# Designing a minibinder for the strand surface of CheW

A binder at this site on CheW, a chemotaxis protein from Rhizobium meliloti, faces a mixed chemical problem. The surface is built mostly from strands, where valines and isoleucines lie among arginines and acidic residues. The binder has to cover the greasy side chains while leaving nearby charges and exposed backbone groups with either a partner or access to water.

The starting binder has 63 residues and meets the target through its second and third helices and the loop between them. All structures and binding effects here come from computation, and none has been measured in an experiment.

Target sequence: MTNAAKHLTNGGRELIAFRVGDQEFCVNIMAVREIRGWTPATPMPHAPAYVLGVINLRGAVLPIVDFSARLGMKAAEPTVRHVIIVAQVKSRVVGLLVDAVSDILTVSDRDIQPTPDIASDFERSFARGVLAIEGRMICLVELDSVFPSEEREAA

Starting binder sequence: MKKLTEKEAKELAKKFVEERGLESQPDVIAALYQYERDNDLDDDQIKVLFDAAEDYLEEYFFQ

Here is the predicted structure of the unmutated complex.
Amino acid sequence: MTNAAKHLTNGGRELIAFRVGDQEFCVNIMAVREIRGWTPATPMPHAPAYVLGVINLRGAVLPIVDFSARLGMKAAEPTVRHVIIVAQVKSRVVGLLVDAVSDILTVSDRDIQPTPDIASDFERSFARGVLAIEGRMICLVELDSVFPSEEREAA
Amino acid sequence: MKKLTEKEAKELAKKFVEERGLESQPDVIAALYQYERDNDLDDDQIKVLFDAAEDYLEEYFFQ
Repeated sequence: MTNAAKHLTNGGRELIAFRVGDQEFCVNIMAVREIRGWTPATPMPHAPAYVLGVINLRGAVLPIVDFSARLGMKAAEPTVRHVIIVAQVKSRVVGLLVDAVSDILTVSDRDIQPTPDIASDFERSFARGVLAIEGRMICLVELDSVFPSEEREAA
Repeated sequence: MKKLTEKEAKELAKKFVEERGLESQPDVIAALYQYERDNDLDDDQIKVLFDAAEDYLEEYFFQ
């Protein structure tokens, strides 16, 4: 029934790859509820600049994060080519706006390397590791770090 | 390439679900993104493809 059961049958990890600017990223597909083309979001007052607003998905209201802006890059100007990755992060369902979805990768743990000190503090904060696979350099994203309200526990 | 019709887009999504055994909405959508790249679809065709596919997949996976 769930994506989790499917992803474990081959003994590998399934990741969905996506792109922002010239950079490629991925997340564990087990966290992804669905993938949709860009839909305009209703702006939220007082939200961080990287939050585009909310959308209504089958009656549920979820916030949409502009991933480019979240990384400190140029804010997205969404088009029909932009994609919303709808992910489950702990108990919340949230959307991540990205430039494009690439493909689903099946990788082994040996393909995942520790994050070096890459280009920016923001990217370093969001990365769980790096994949070097078939000539591609792909940053494995820690979704928990991307969405700000999950960071309000006892810190 | 000639313009992809709404009917063709739904048939493609259906084909990916039924013939390729893709078991989740994200799997099907990712495969369709590979399709659009392989066929160099323009913006109008991409909108047709994904609007139609999302409509079909809504019924299939989320009904």

## 1. Q25N

The first swap shortens binder Q25, in helix 2, to asparagine. The glutamine rests against target E34 and hydrogen bonds to the backbone of target I35.

Predicted binding is far weaker, and the starting design stays. N25 keeps both interactions, while binder K47 loses touch with target V80. These contacts do not explain so large a drop, though a shorter amide may have to pull the helix out of position to reach the same backbone.

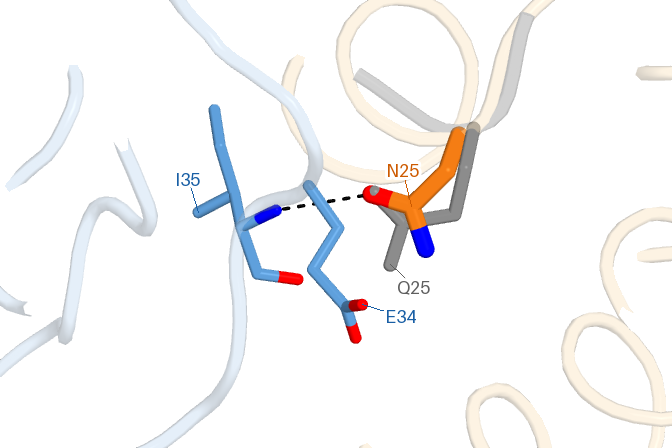
Q25N is shown beside target E34 and I35, with the old side chain in gray, the new one in orange and target residues in blue. Throughout, dashed lines are the polar contacts of just the one model drawn; the description keeps to bonds found in a majority of the models.

## 2. I29M

Binder I29, a turn further along helix 2, lies against target I35. This trial replaces it with methionine.

Computed binding goes up, and I29M joins the best design so far. M29 touches the same isoleucine, and binder K47 loses its contact with target V80. With no new partner to account for the gain, one plausible reading is that a longer, unbranched side chain fits more comfortably over target I35.

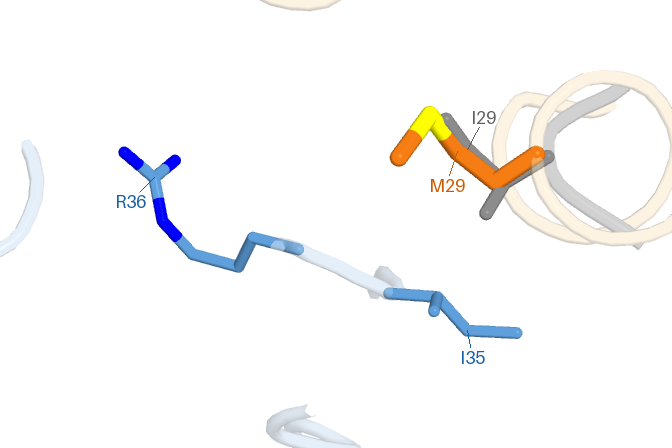
I29M is shown with target I35 and R36.

## 3. P26Y

Tyrosine replaces binder P26, which sits near the start of helix 2 and touches target V32 and I35.

The swap is predicted to weaken binding and is dropped. Y26 keeps those neighbors and reaches target I29, and binder E58 gains a salt bridge with target R36. However, binder D27 and A30 both come away from target I104, and binder E54 no longer lies against target R36. The large ring probably makes room for itself at the expense of the surrounding fit.

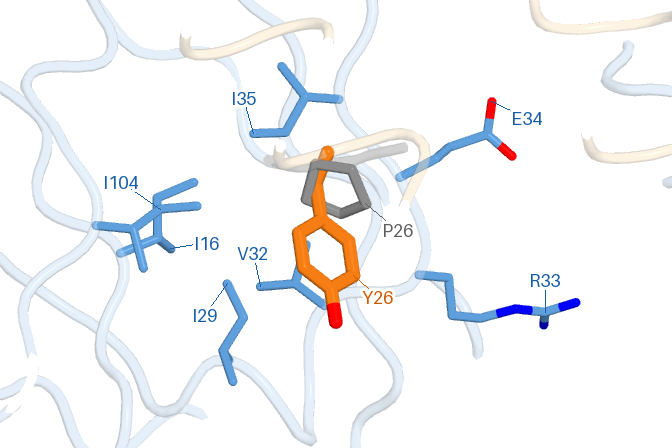
P26Y is shown among target residues including I29, V32, I35 and I104.

## 4. Y33L

Binder Y33, in helix 2, contacts target V83 in the best design so far. Here it becomes leucine.

Predicted binding is weaker, so tyrosine stays. L33 touches target V83 and V101, while binder P26 and F50 pick up target E34 and G37, respectively. The added contacts do not explain the loss. A broad aromatic ring may fill this space better than leucine does.

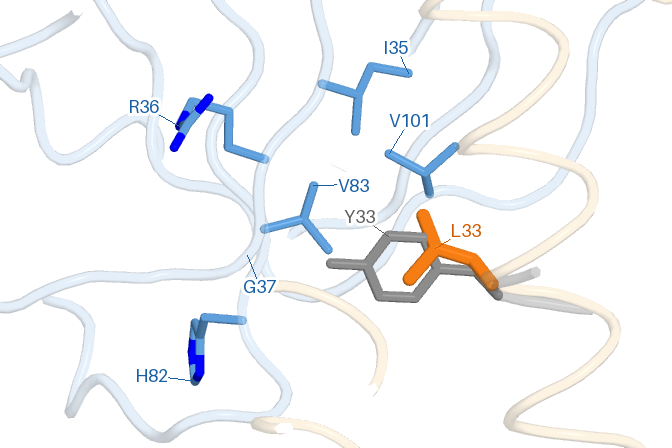
Y33L is shown with nearby target residues including I35, V83 and V101.

## 5. P26I and E54D

This trial changes binder P26 to isoleucine and binder E54, in helix 3, to aspartate. The proline touches target V32 and I35. The glutamate lies along target R36, forms a salt bridge with it and hydrogen bonds to the backbone of target G37.

Together the swaps are predicted to destabilize the complex, and the pair is set aside. I26 adds target I29 and E34 to its neighbors, while D54 keeps the hydrogen bond but loses the salt bridge. Among other shifts, binder M29 reaches target R36 and binder D27 leaves target I104. The lost charge pairing could outweigh the added packing, but this trial cannot separate the swaps.

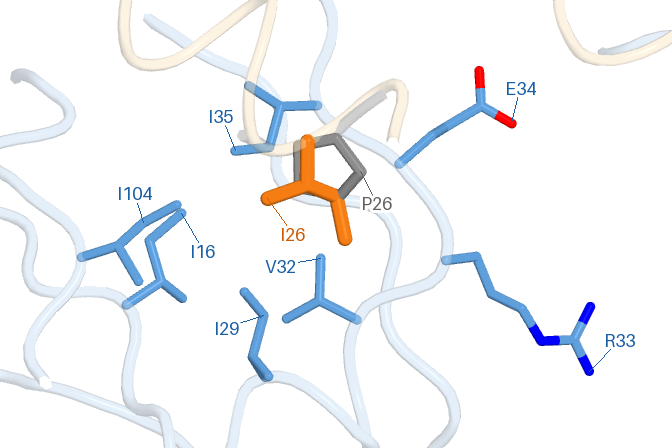
P26I is shown with target residues including I29, V32, E34 and I35.

## 6. D43Y and E58Y

Acidic residues toward opposite ends of binder helix 3 both become tyrosine. D43 touches target V80 and forms a salt bridge with target R81, and E58 lies against target R58.

Computed binding goes down sharply, and neither swap is kept. Y43 contacts target T79, V80 and R81 without the salt bridge, and Y58 still touches target R58. Elsewhere, binder A30 leaves target I104, binder F62 leaves target R58, and binder R37 loses its hydrogen bond to the target S102 backbone. Replacing negative charges with bulky rings beside arginines is a likely cause, although each swap's share is unknown.

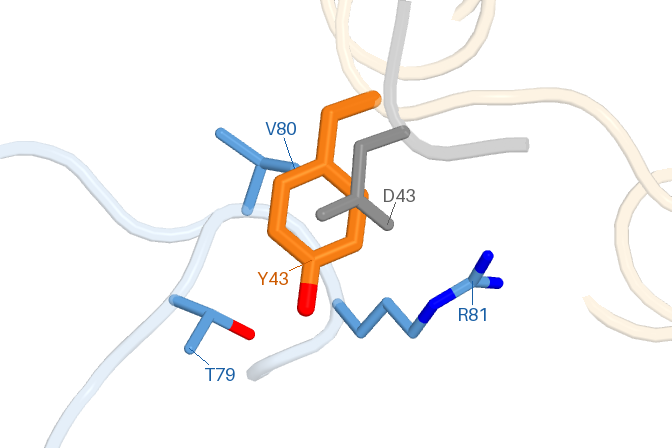
D43Y is shown with target T79, V80 and R81.

## 7. F62Y

Binder F62, at the end of helix 3, rests on target E34 and R58. Changing it to tyrosine adds a hydroxyl to the ring.

This is predicted to weaken binding, and phenylalanine remains. Y62 hydrogen bonds to the backbone of target R33 but gives up the ring's earlier contacts. An exposed hydrogen bond competes with water, so it may be poor compensation for the lost packing.

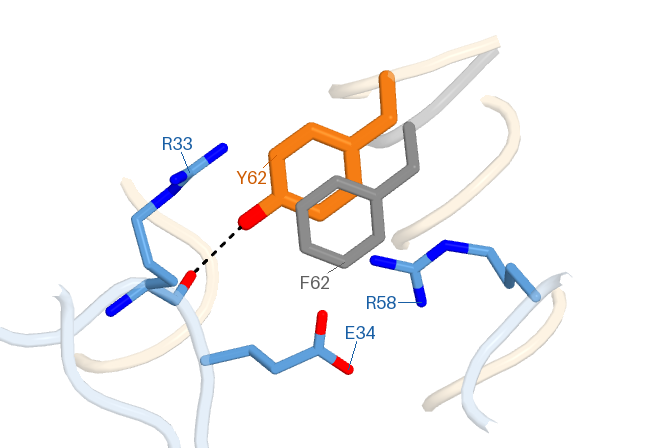
F62Y is shown with target R33, E34 and R58.

## 8. I46V

In helix 3, binder I46 sits against the target loop residues V80 and R81. The swap to valine removes one carbon.

Computed binding goes down, so the best design so far keeps isoleucine. V46 touches the same loop residues, binder P26 gains target E34, and binder Y33 gains target I35 and V101. The contacts offer no clear cause, but valine may fill the space beside the loop less completely.

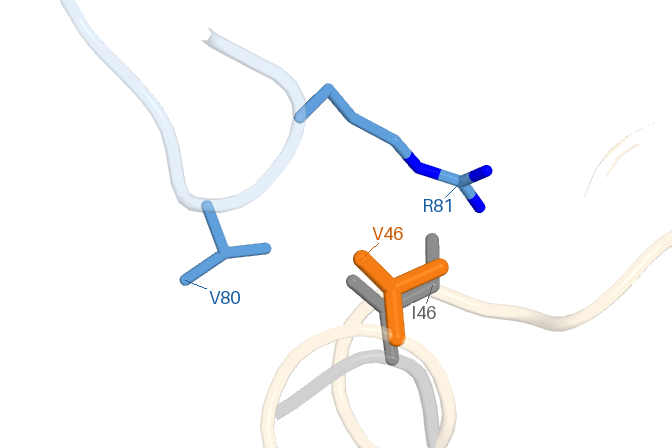
I46V is shown with target V80 and R81.

## 9. A30Y

Binder A30 points its methyl group from helix 2 toward target I104 and touches it. This trial puts tyrosine there.

The swap is predicted to destabilize the complex and is not carried forward. Y30 spreads over target V101, D103 and I104. Meanwhile, binder D27 loses target I104, and the hydrogen bond from binder R37 to the target S102 backbone disappears. Despite some new contacts elsewhere, the ring seems too large to fit without disturbing its neighbors.

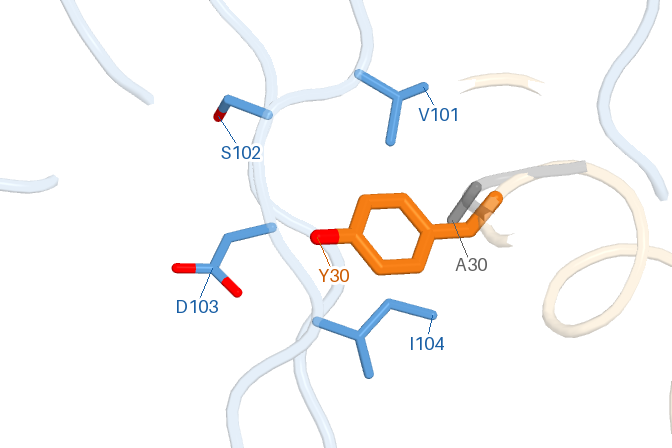
A30Y is shown with target V101, S102, D103 and I104.

## 10. P26I and A30V

Branched aliphatic side chains go into neighboring turns of helix 2. Isoleucine replaces binder P26, which touches target V32 and I35, and valine replaces binder A30, which touches target I104.

Predicted binding is stronger, and both swaps join I29M in the best design so far. I26 contacts target I16, I29, V32, R33, E34 and I35, while V30 meets target D103 and I104. Binder M29 gains target R36, binder Y33 gains target V101, and binder Q34 hydrogen bonds to the target S102 backbone, although binder D27 leaves target I104. Moderate increases in size appear to cover the hydrophobic patch without crowding it. Neither swap is tested alone, so the credit belongs to the pair.

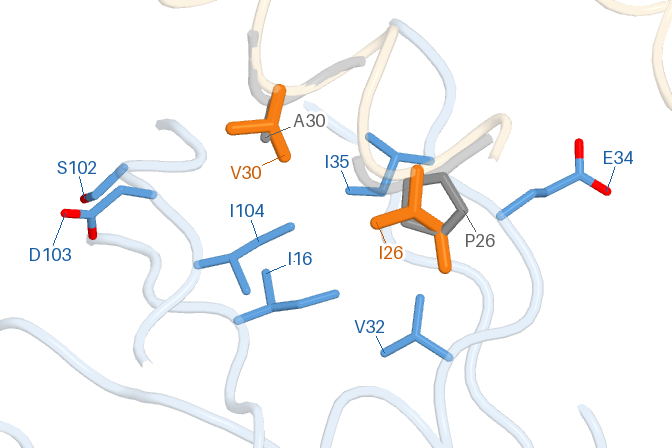
P26I and A30V are shown with target residues including I16, V32, I35, D103 and I104.

## 11. M29V

Binder M29 now lies against target I35 and R36. Here it is shortened to valine.

With this swap, computed binding goes down, and methionine is retained. V29 reaches only target I35. Binder E54 also loses its salt bridge to target R36, and binder Q34 its hydrogen bond to target S102. Methionine now compares favorably with both isoleucine and valine, suggesting that this position benefits from reach and flexibility, perhaps partly by steadying the target arginine.

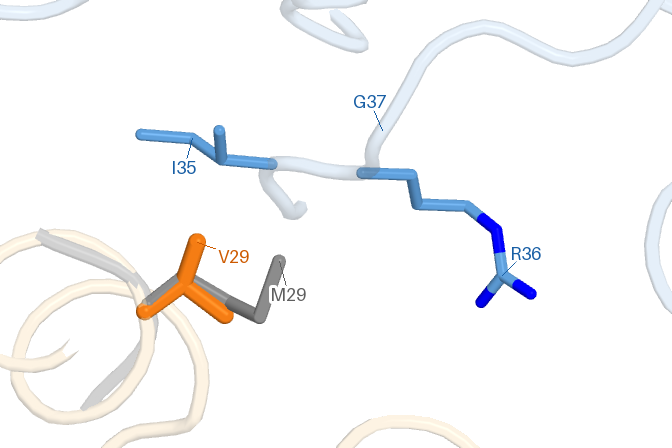
M29V is shown with target I35, R36 and G37.

## 12. R20E

Binder R20 sits in helix 1 and makes no lasting contact with CheW. Glutamate reverses its charge.

The change is predicted to strengthen binding slightly and is carried forward. E20 has no persistent target partner either, so contacts do not explain the gain. A longer-range electrostatic effect or a change within the binder itself is possible.

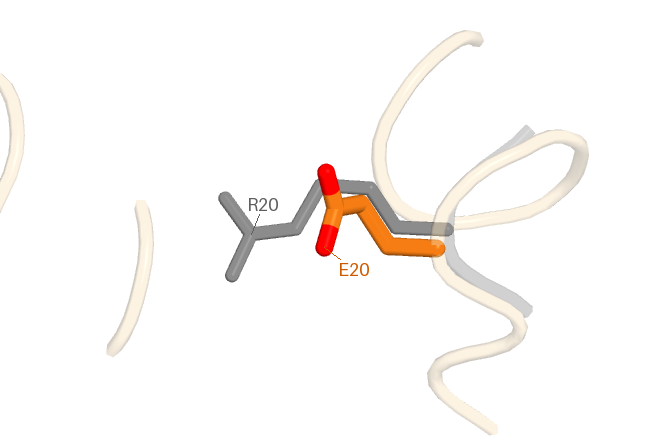
R20E is shown with no target residue near enough to be drawn.

## 13. E58D

Binder E58, in helix 3, now lies against target R58 and forms a salt bridge with it, close to the like charge of target E34. Aspartate keeps the charge on a shorter side chain.

Computed binding goes up a little, and E58D enters the best design so far. D58 forms salt bridges with both target R36 and R58, though it remains near target E34. Binder E54 also gains packing against target R36. The shorter side chain probably places its carboxylate where the arginines can share it.

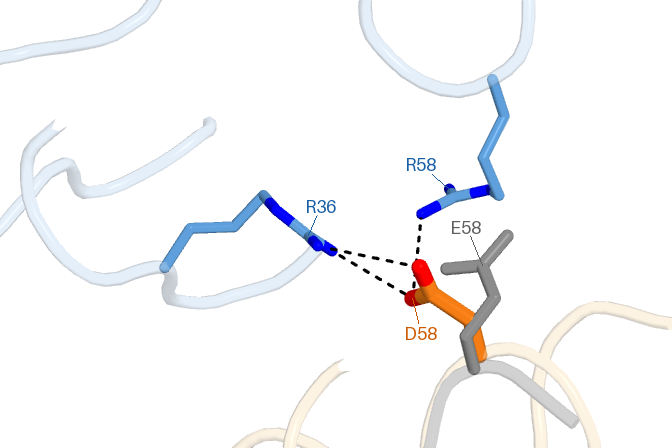
E58D is shown with target R36 and R58.

## 14. E54D

The same shortening is applied to binder E54, this time as a single swap. The glutamate lies along target R36, pairs with its charge and hydrogen bonds to the target G37 backbone.

Predicted binding is weaker, so glutamate stays. D54 keeps its contact and salt bridge with target R36 but loses the backbone hydrogen bond, and binder E36 loses a salt bridge with target R81. In trial 5, aspartate keeps the hydrogen bond and loses the bridge to target R36 instead. Taken together, the trials suggest that glutamate's extra length is needed to make both at once.

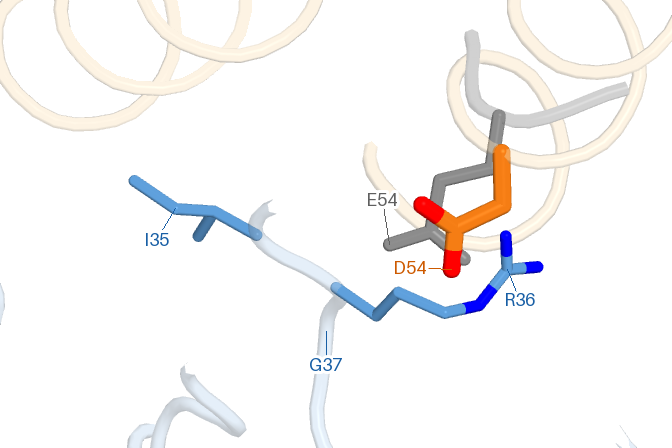
E54D is shown with target I35, R36 and G37.

## 15. M29L and Y33M

In helix 2, leucine replaces binder M29, which touches target I35 and R36. Methionine replaces binder Y33, which touches target V83 and V101.

The pair is predicted to weaken binding and is discarded. L29 contacts only target I35, M33 keeps both valines and adds target I35, and binder I26 loses target R33. Either swap could be responsible. The result fits the earlier signs that position 29 benefits from length and position 33 from a ring.

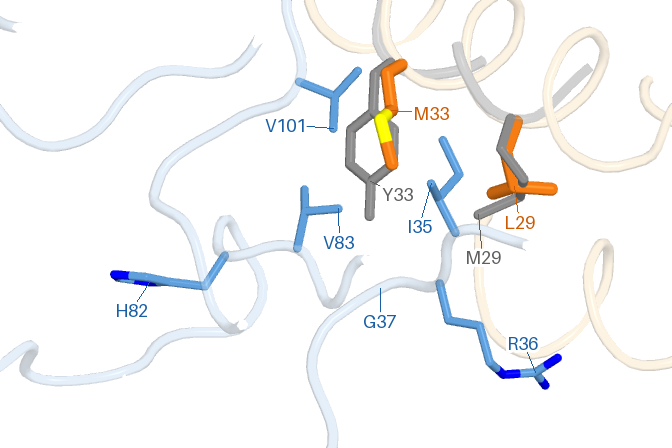
Y33M and M29L are shown with target residues including I35, R36, V83 and V101.

## The final design

The best design overall is the one from trial 13, carrying R20E, P26I, I29M, A30V and E58D. Its predicted binding is far stronger than that of the starting design, and its interface is modelled with confidence.

Final binder sequence: MKKLTEKEAKELAKKFVEEEGLESQIDVMVALYQYERDNDLDDDQIKVLFDAAEDYLDEYFFQ

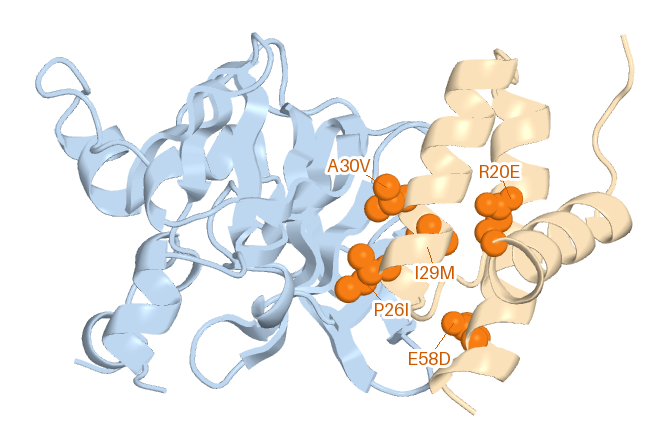
The whole final complex is shown with the target in pale blue, the binder in pale orange and the side chains that differ from the start as orange spheres.

## What this target wants from a binder

The predictions favor a closely fitted hydrophobic face on binder helix 2. Isoleucine at 26 together with valine at 30 covers the patch around target V32, I35 and I104. Position 29 does best with a long, flexible methionine over target I35 and R36, and position 33 with tyrosine against target V83 and V101. On helix 3, the preferred residues are isoleucine at 46, beside target V80 and R81, and phenylalanine at 62, against target E34 and R58.

Around this face, the predictions favor polar side chains of suitable length. Glutamine at 25 reaches the target I35 backbone, glutamate at 54 spans target R36 and G37, and aspartate at 58 has a slight edge between target R36 and R58. The modelled interface also has binder R37 bonding to the backbone of target V101 and S102, and binder E36, D43 and the L41 backbone engaging target R81, though none of these is tested alone. Glutamate at 20 helps slightly without direct contact.

The predictions argue against tyrosine at binder positions 26, 30 and 62, against shortening binder Q25, M29, Y33, I46 or E54, and against replacing the acids at 43 and 58 together with tyrosines. They favor added packing that leaves the nearby salt bridges and backbone hydrogen bonds intact.